Interviewer: What surface does the binder cover on this target, a DUF6922 domain-containing protein from Flavobacteriaceae?

The target sequence is MAKAINISEVFPKQAFWDMDCSRLSIERDKAIIIPRVLMTTNEASFSKDIAIVESVYNTNEIYSTLKETKERISNNVCRMVSKRYKKPTFLRYKF

The starting binder, a 90-residue minibinder, is MSRYERLVEIIEDFIRKAGRAKSLREKQRALEEAVRKLEEAGFLEKYSDVLSEIKAAMEKSGPLTFKEFKELYHRLKDLEERVIRDAKAQ

Designer: Mostly loops, contacted chiefly by binder helices 1 and 4. The target presents W17 on one side, T40 and R72 near the middle, and R92, Y93 and F95 at its C-terminus. All structures and outcomes here are a model's predictions, plausible but unverified by measurement.

Interviewer: What do E12R and K88I do in the first trial?

Designer: Predicted affinity is far lower, and the model cannot place the binder with confidence. Binder E12 in helix 1 had a salt bridge with target R92, and K88 in helix 4 lay against target Y93. Arginine facing arginine may repel, but the substitutions are not separated. The start remains the parent sequence, the best so far, on which each trial builds.

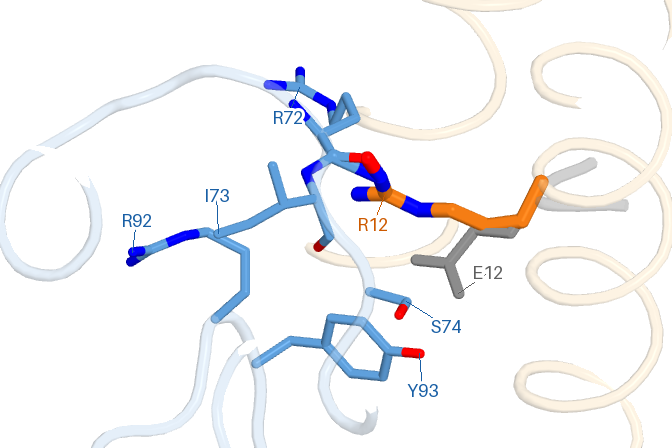
E12R near target R92 and Y93, with the old side chain gray, the new one orange and target residues blue. Throughout, dashed lines are the polar contacts of just the one model drawn; a bond that most other predictions lack is treated as absent in the text.

Interviewer: And E12D?

Designer: Predicted binding is improved. Aspartate keeps the salt bridge to target R92 while giving up glutamate's contacts with S74 and Y93. The shorter acid may hold its charge in place with less flexibility to lose. D12 enters the parent sequence.

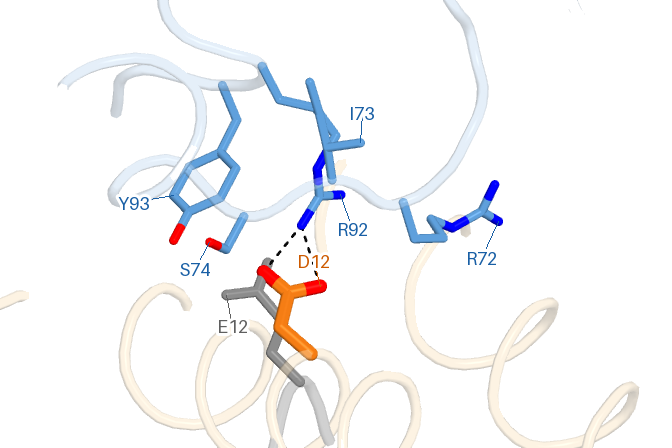
E12D beside target S74, R92 and Y93.

Interviewer: What about F66A with Y73E, in helix 4?

Designer: Predicted affinity decreases sharply, and no reliable binding arrangement emerges. Both binder rings rested against target W17. Alanine is small and glutamate is charged, so together they probably strip the tryptophan of its hydrophobic cover.

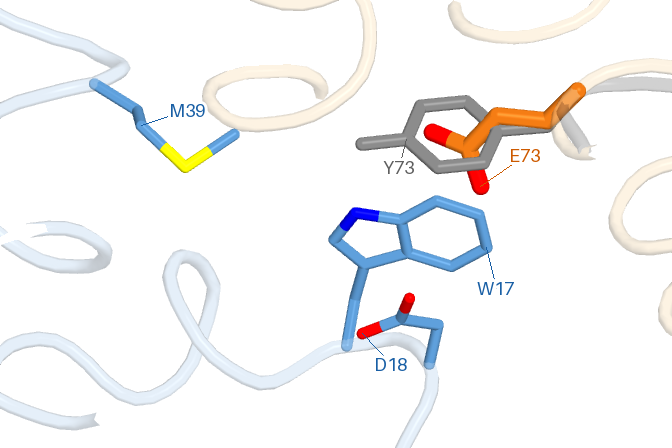
Y73E near target W17 and D18, with the variant laid onto the earlier design's pose.

Interviewer: How does G19S fare?

Designer: Predicted affinity is lower. This helix 1 glycine only grazes target Q14, A15, W17 and T40, and serine also makes just glancing contacts. There may be little room for a side chain, though the contacts do not show a clear cause.

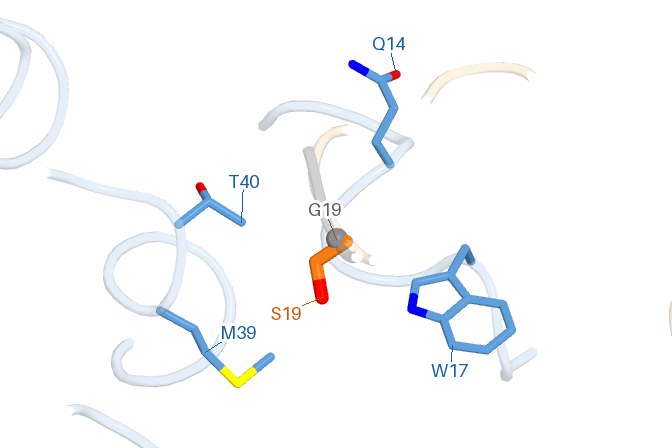
G19S among target Q14, W17, M39 and T40.

Interviewer: What happens with R16Q and K22L?

Designer: Predicted affinity increases, and both are carried forward. In helix 1, glutamine keeps arginine's contact with target T40 and adds a hydrogen bond to its backbone. In the following loop, leucine settles against target Q14, which lysine hardly reached. Binder R20 also gains a hydrogen bond to target S45. Either substitution could contribute.

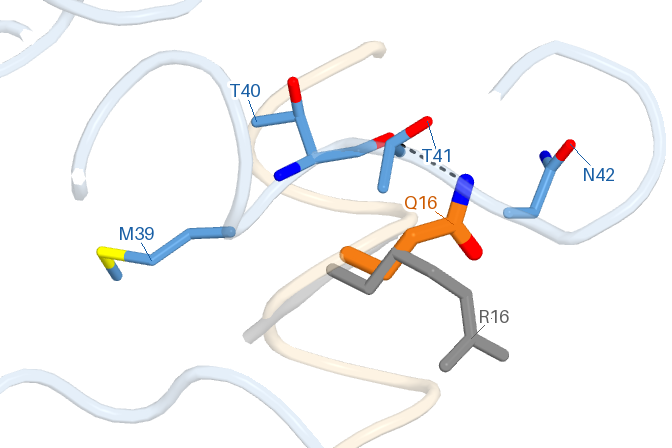
R16Q beside target T40, T41 and N42.

Interviewer: And D12E on this parent sequence?

Designer: Predicted binding is greatly reduced. Glutamate keeps the target R92 salt bridge and even adds a hydrogen bond to Y93, while binder Y4 loses touch with target F95. The longer side chain may shift helix 1, but the contacts hardly explain so large a loss.

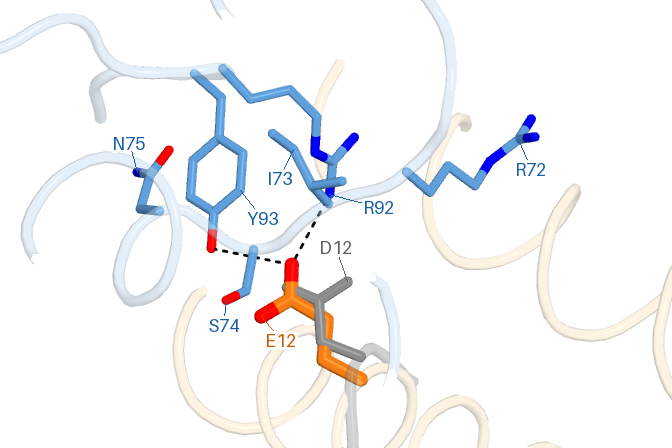
D12E near target S74, R92 and Y93.

Interviewer: What do V8I and K77V do together?

Designer: Predicted binding is essentially unchanged. Isoleucine in helix 1 meets target Y93 and F95, as valine did. In helix 4, V77 still leans on target R72, without lysine's nearby positive charge or the backbone hydrogen bond. Gains and losses may cancel, and neither substitution is kept.

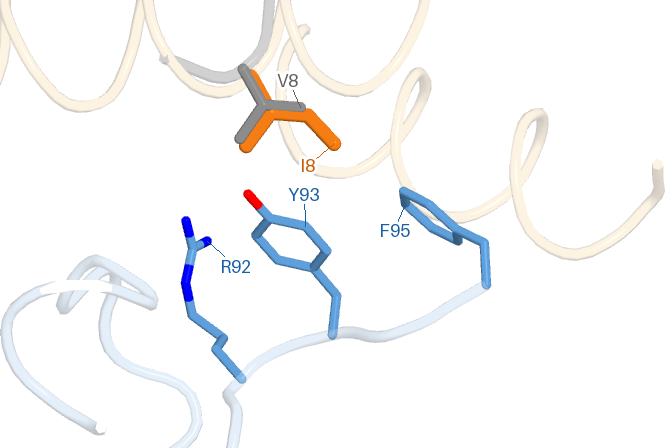
V8I beside target Y93 and F95.

Interviewer: What about Q16R?

Designer: Predicted affinity decreases. Arginine touches target T40 but loses the hydrogen bond to its backbone, and binder R20 loses its bond to target S45. This suggests that glutamine contributed to the earlier paired gain.

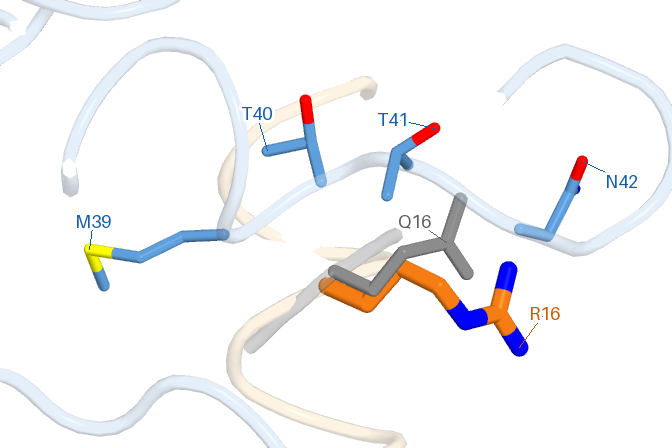
Q16R near target T40, T41 and N42.

Interviewer: And D12N?

Designer: Predicted affinity is much lower. Asparagine is about the size of aspartate but neutral. It stays against target S74 and hydrogen-bonds to Y93, yet the salt bridge to R92 is gone. New hydrogen bonds elsewhere do not compensate, so the charge appears important.

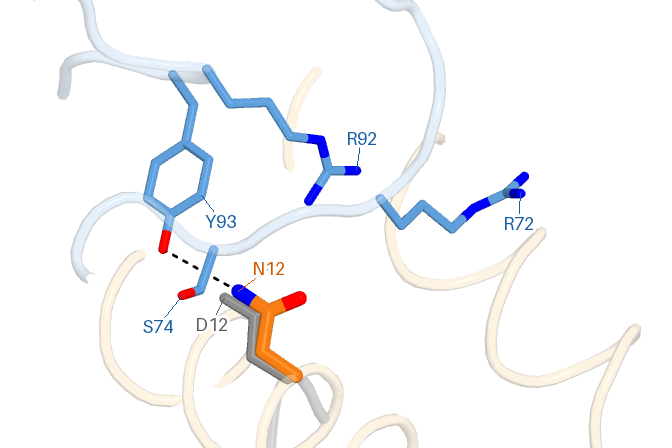
D12N beside target S74, R92 and Y93.

Interviewer: How does Q16K compare with the parent sequence?

Designer: Predicted binding is reduced. Lysine trades the hydrogen bond to target T40's backbone for bonds to T41's backbone and S74. Meanwhile, binder R20 loses its links to target S45 and D49. Disturbing that neighbor may cost more than lysine gains.

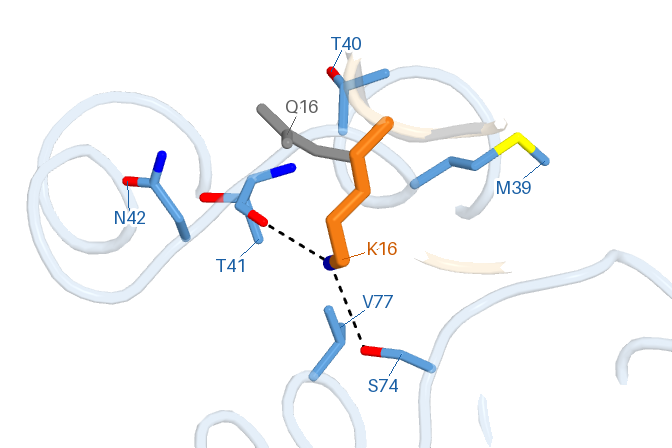
Q16K among target T40, T41 and S74.

Interviewer: What does A18I do?

Designer: Predicted affinity is higher. The helix 1 alanine scarcely reached target W17, whereas isoleucine packs against it, probably burying more of the ring. Binder G19 also gains a backbone-to-backbone hydrogen bond with target A15. Although binder R20 lets go of target S45, and binder K70 of target D18, I18 joins the parent sequence.

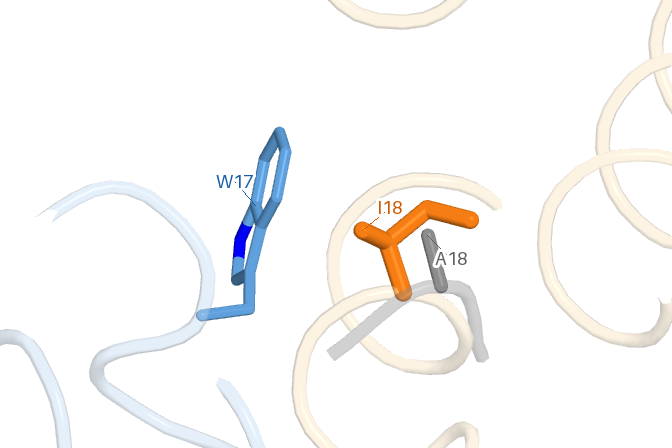
A18I beside target W17.

Interviewer: And V8I paired with A87Y?

Designer: Predicted affinity decreases steeply. I8 adds contact with target F95, and Y87 in helix 4 touches it as alanine did, but binder Y4 and I84 both lose it. Crowding by tyrosine is plausible, since V8I was tolerated in another pair, though this trial does not isolate it.

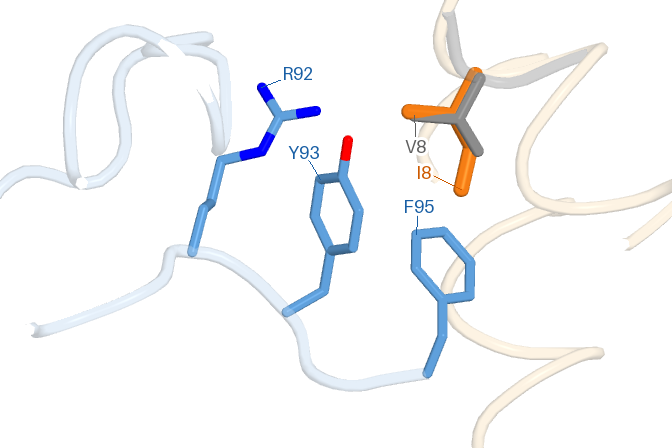
V8I near target Y93 and F95.

Interviewer: What about E5L?

Designer: Predicted binding stays about the same. Near the start of helix 1, leucine reaches target Y93 as well as F95, which glutamate already touched. Binder I84 loses F95, perhaps offsetting that gain. The substitution is not kept.

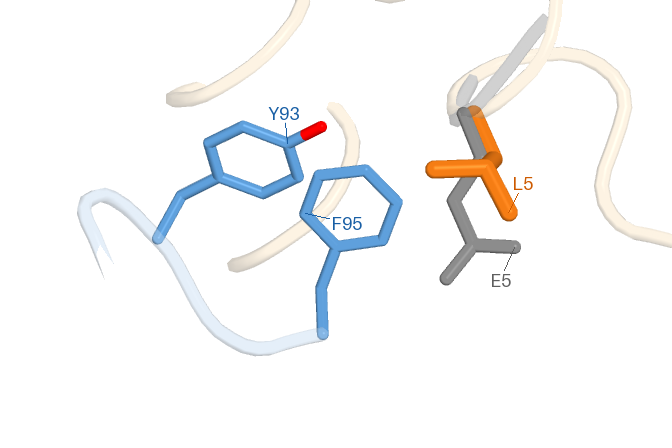
E5L beside target Y93 and F95.

Interviewer: How do Y4K and Q16R fare together?

Designer: There is no appreciable change in predicted affinity. Lysine in helix 1 still lies against target F95, as tyrosine did. Arginine gives up the hydrogen bond to target T40's backbone but now spreads across T40, T41 and N42. Opposing effects could be hidden, and the parent sequence stays.

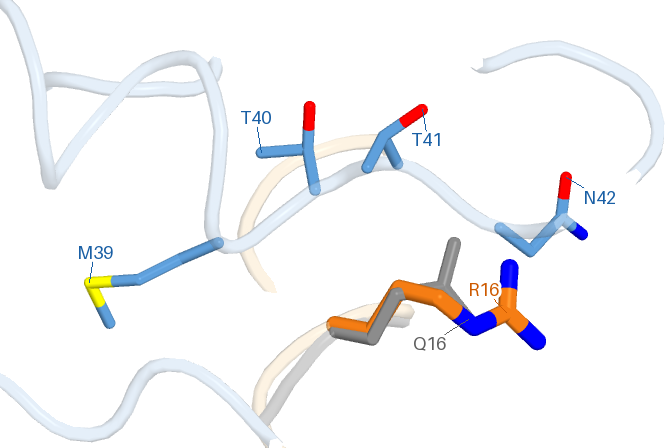
Q16R alongside target T40, T41 and N42.

Interviewer: And E5L with Q16R?

Designer: Predicted binding is improved, and both enter the parent sequence. L5 covers target Y93 and F95, while R16 lies along target T40 to N42. Binder M1 gains target F95, and binder R20 adds a hydrogen bond to target T40. E5L alone was neutral and Q16R alone was unfavorable in an earlier parent sequence, so the benefit seems to depend on context.

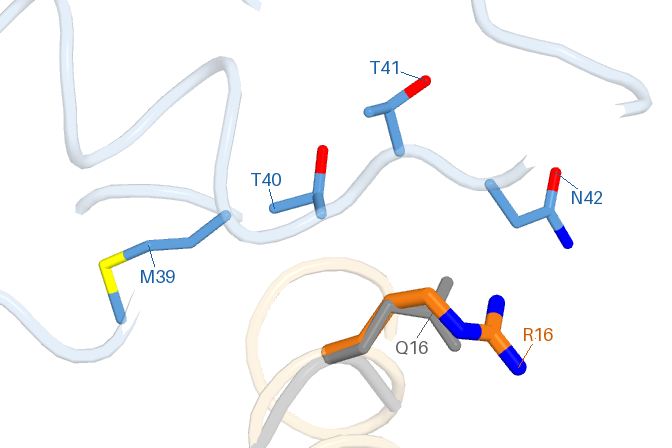
Q16R next to target T40, T41 and N42.

Interviewer: What happens with R20M?

Designer: Predicted affinity is lower. This helix 1 arginine hydrogen-bonded to target T40's side chain and backbone and formed a salt bridge with D49. Methionine preserves only the packing on T40, which suggests that the charged, hydrogen-bonding tip matters.

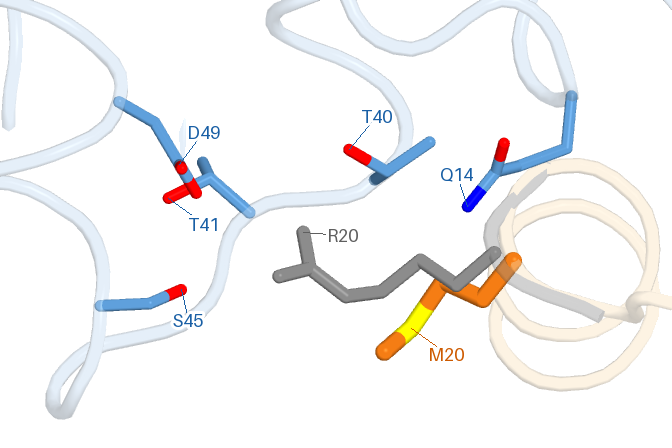
R20M near target T40, S45 and D49.

Interviewer: And F69H?

Designer: Predicted binding is strongly reduced. The helix 4 phenylalanine sat against target W17, while histidine makes only faint contact. A smaller, more polar ring is probably poor cover for the tryptophan, and here a single substitution accounts for the loss.

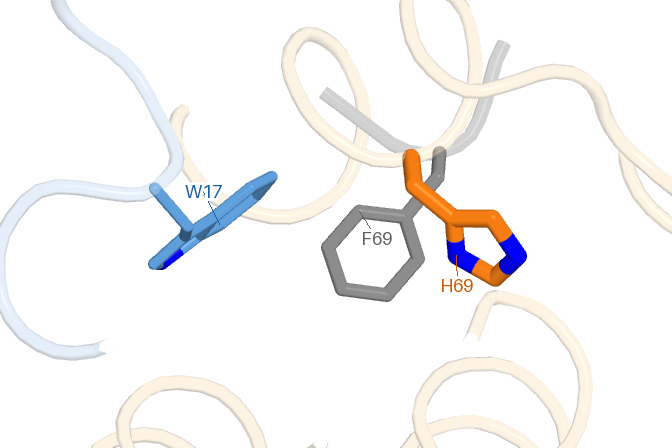
F69H beside target W17.

Interviewer: What do D12E and R20H do?

Designer: Predicted affinity decreases. E12 retains aspartate's contacts with target S74 and R92. Histidine keeps a hydrogen bond to target T40's backbone but loses those to its side chain and the D49 salt bridge, while binder L5 loses target Y93. Both positions have been sensitive before, so either could be responsible.

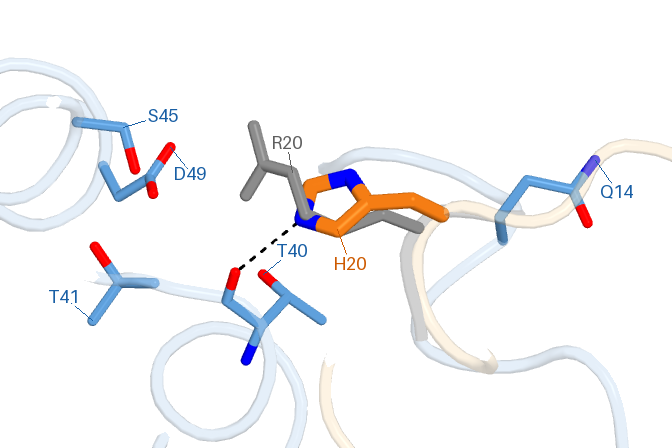
R20H near target T40, S45 and D49.

Interviewer: Which design is best overall?

Designer: The parent sequence carrying E5L, E12D, A18I and K22L, with position 16 back at its original arginine. Its predicted affinity is far higher than the start's, and its interface is modelled with confidence.

Its sequence is MSRYLRLVEIIDDFIRKIGRALSLREKQRALEEAVRKLEEAGFLEKYSDVLSEIKAAMEKSGPLTFKEFKELYHRLKDLEERVIRDAKAQ

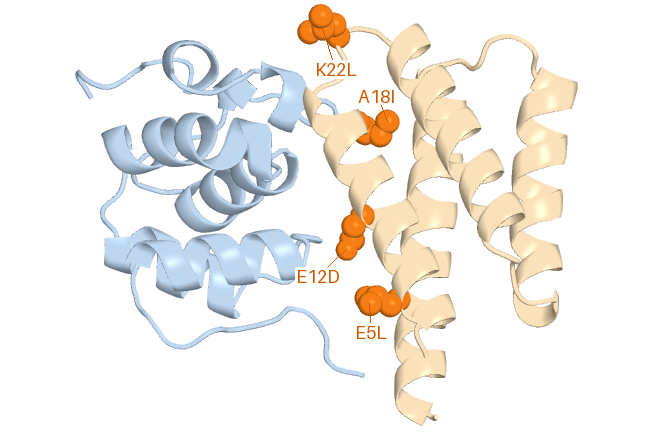
The final complex, with the target pale blue, the binder pale orange and side chains that differ from the start as orange spheres.

Interviewer: What does this target want from a binder?

Designer: The predictions favor hydrophobic cover for target W17, from binder I18 and F69, probably supported by F66 and Y73. They favor a short acid at binder position 12, facing target R92, and arginine at 20, linking target T40 and D49. Glycine is preferred to serine at binder position 19, while the choice between glutamine and arginine at 16 depends on the surrounding sequence.

Target Y93 and F95 appear suited by modest nonpolar side chains such as binder L5, V8 and A87. Binder E80 and E81 pair with target R72, and binder L22 rests on target Q14, though none is tested alone.

The predictions argue against shrinking the rings around target W17 or making them more polar, neutralizing or lengthening binder D12, removing the charge of binder R20, and probably adding bulk at binder position 87.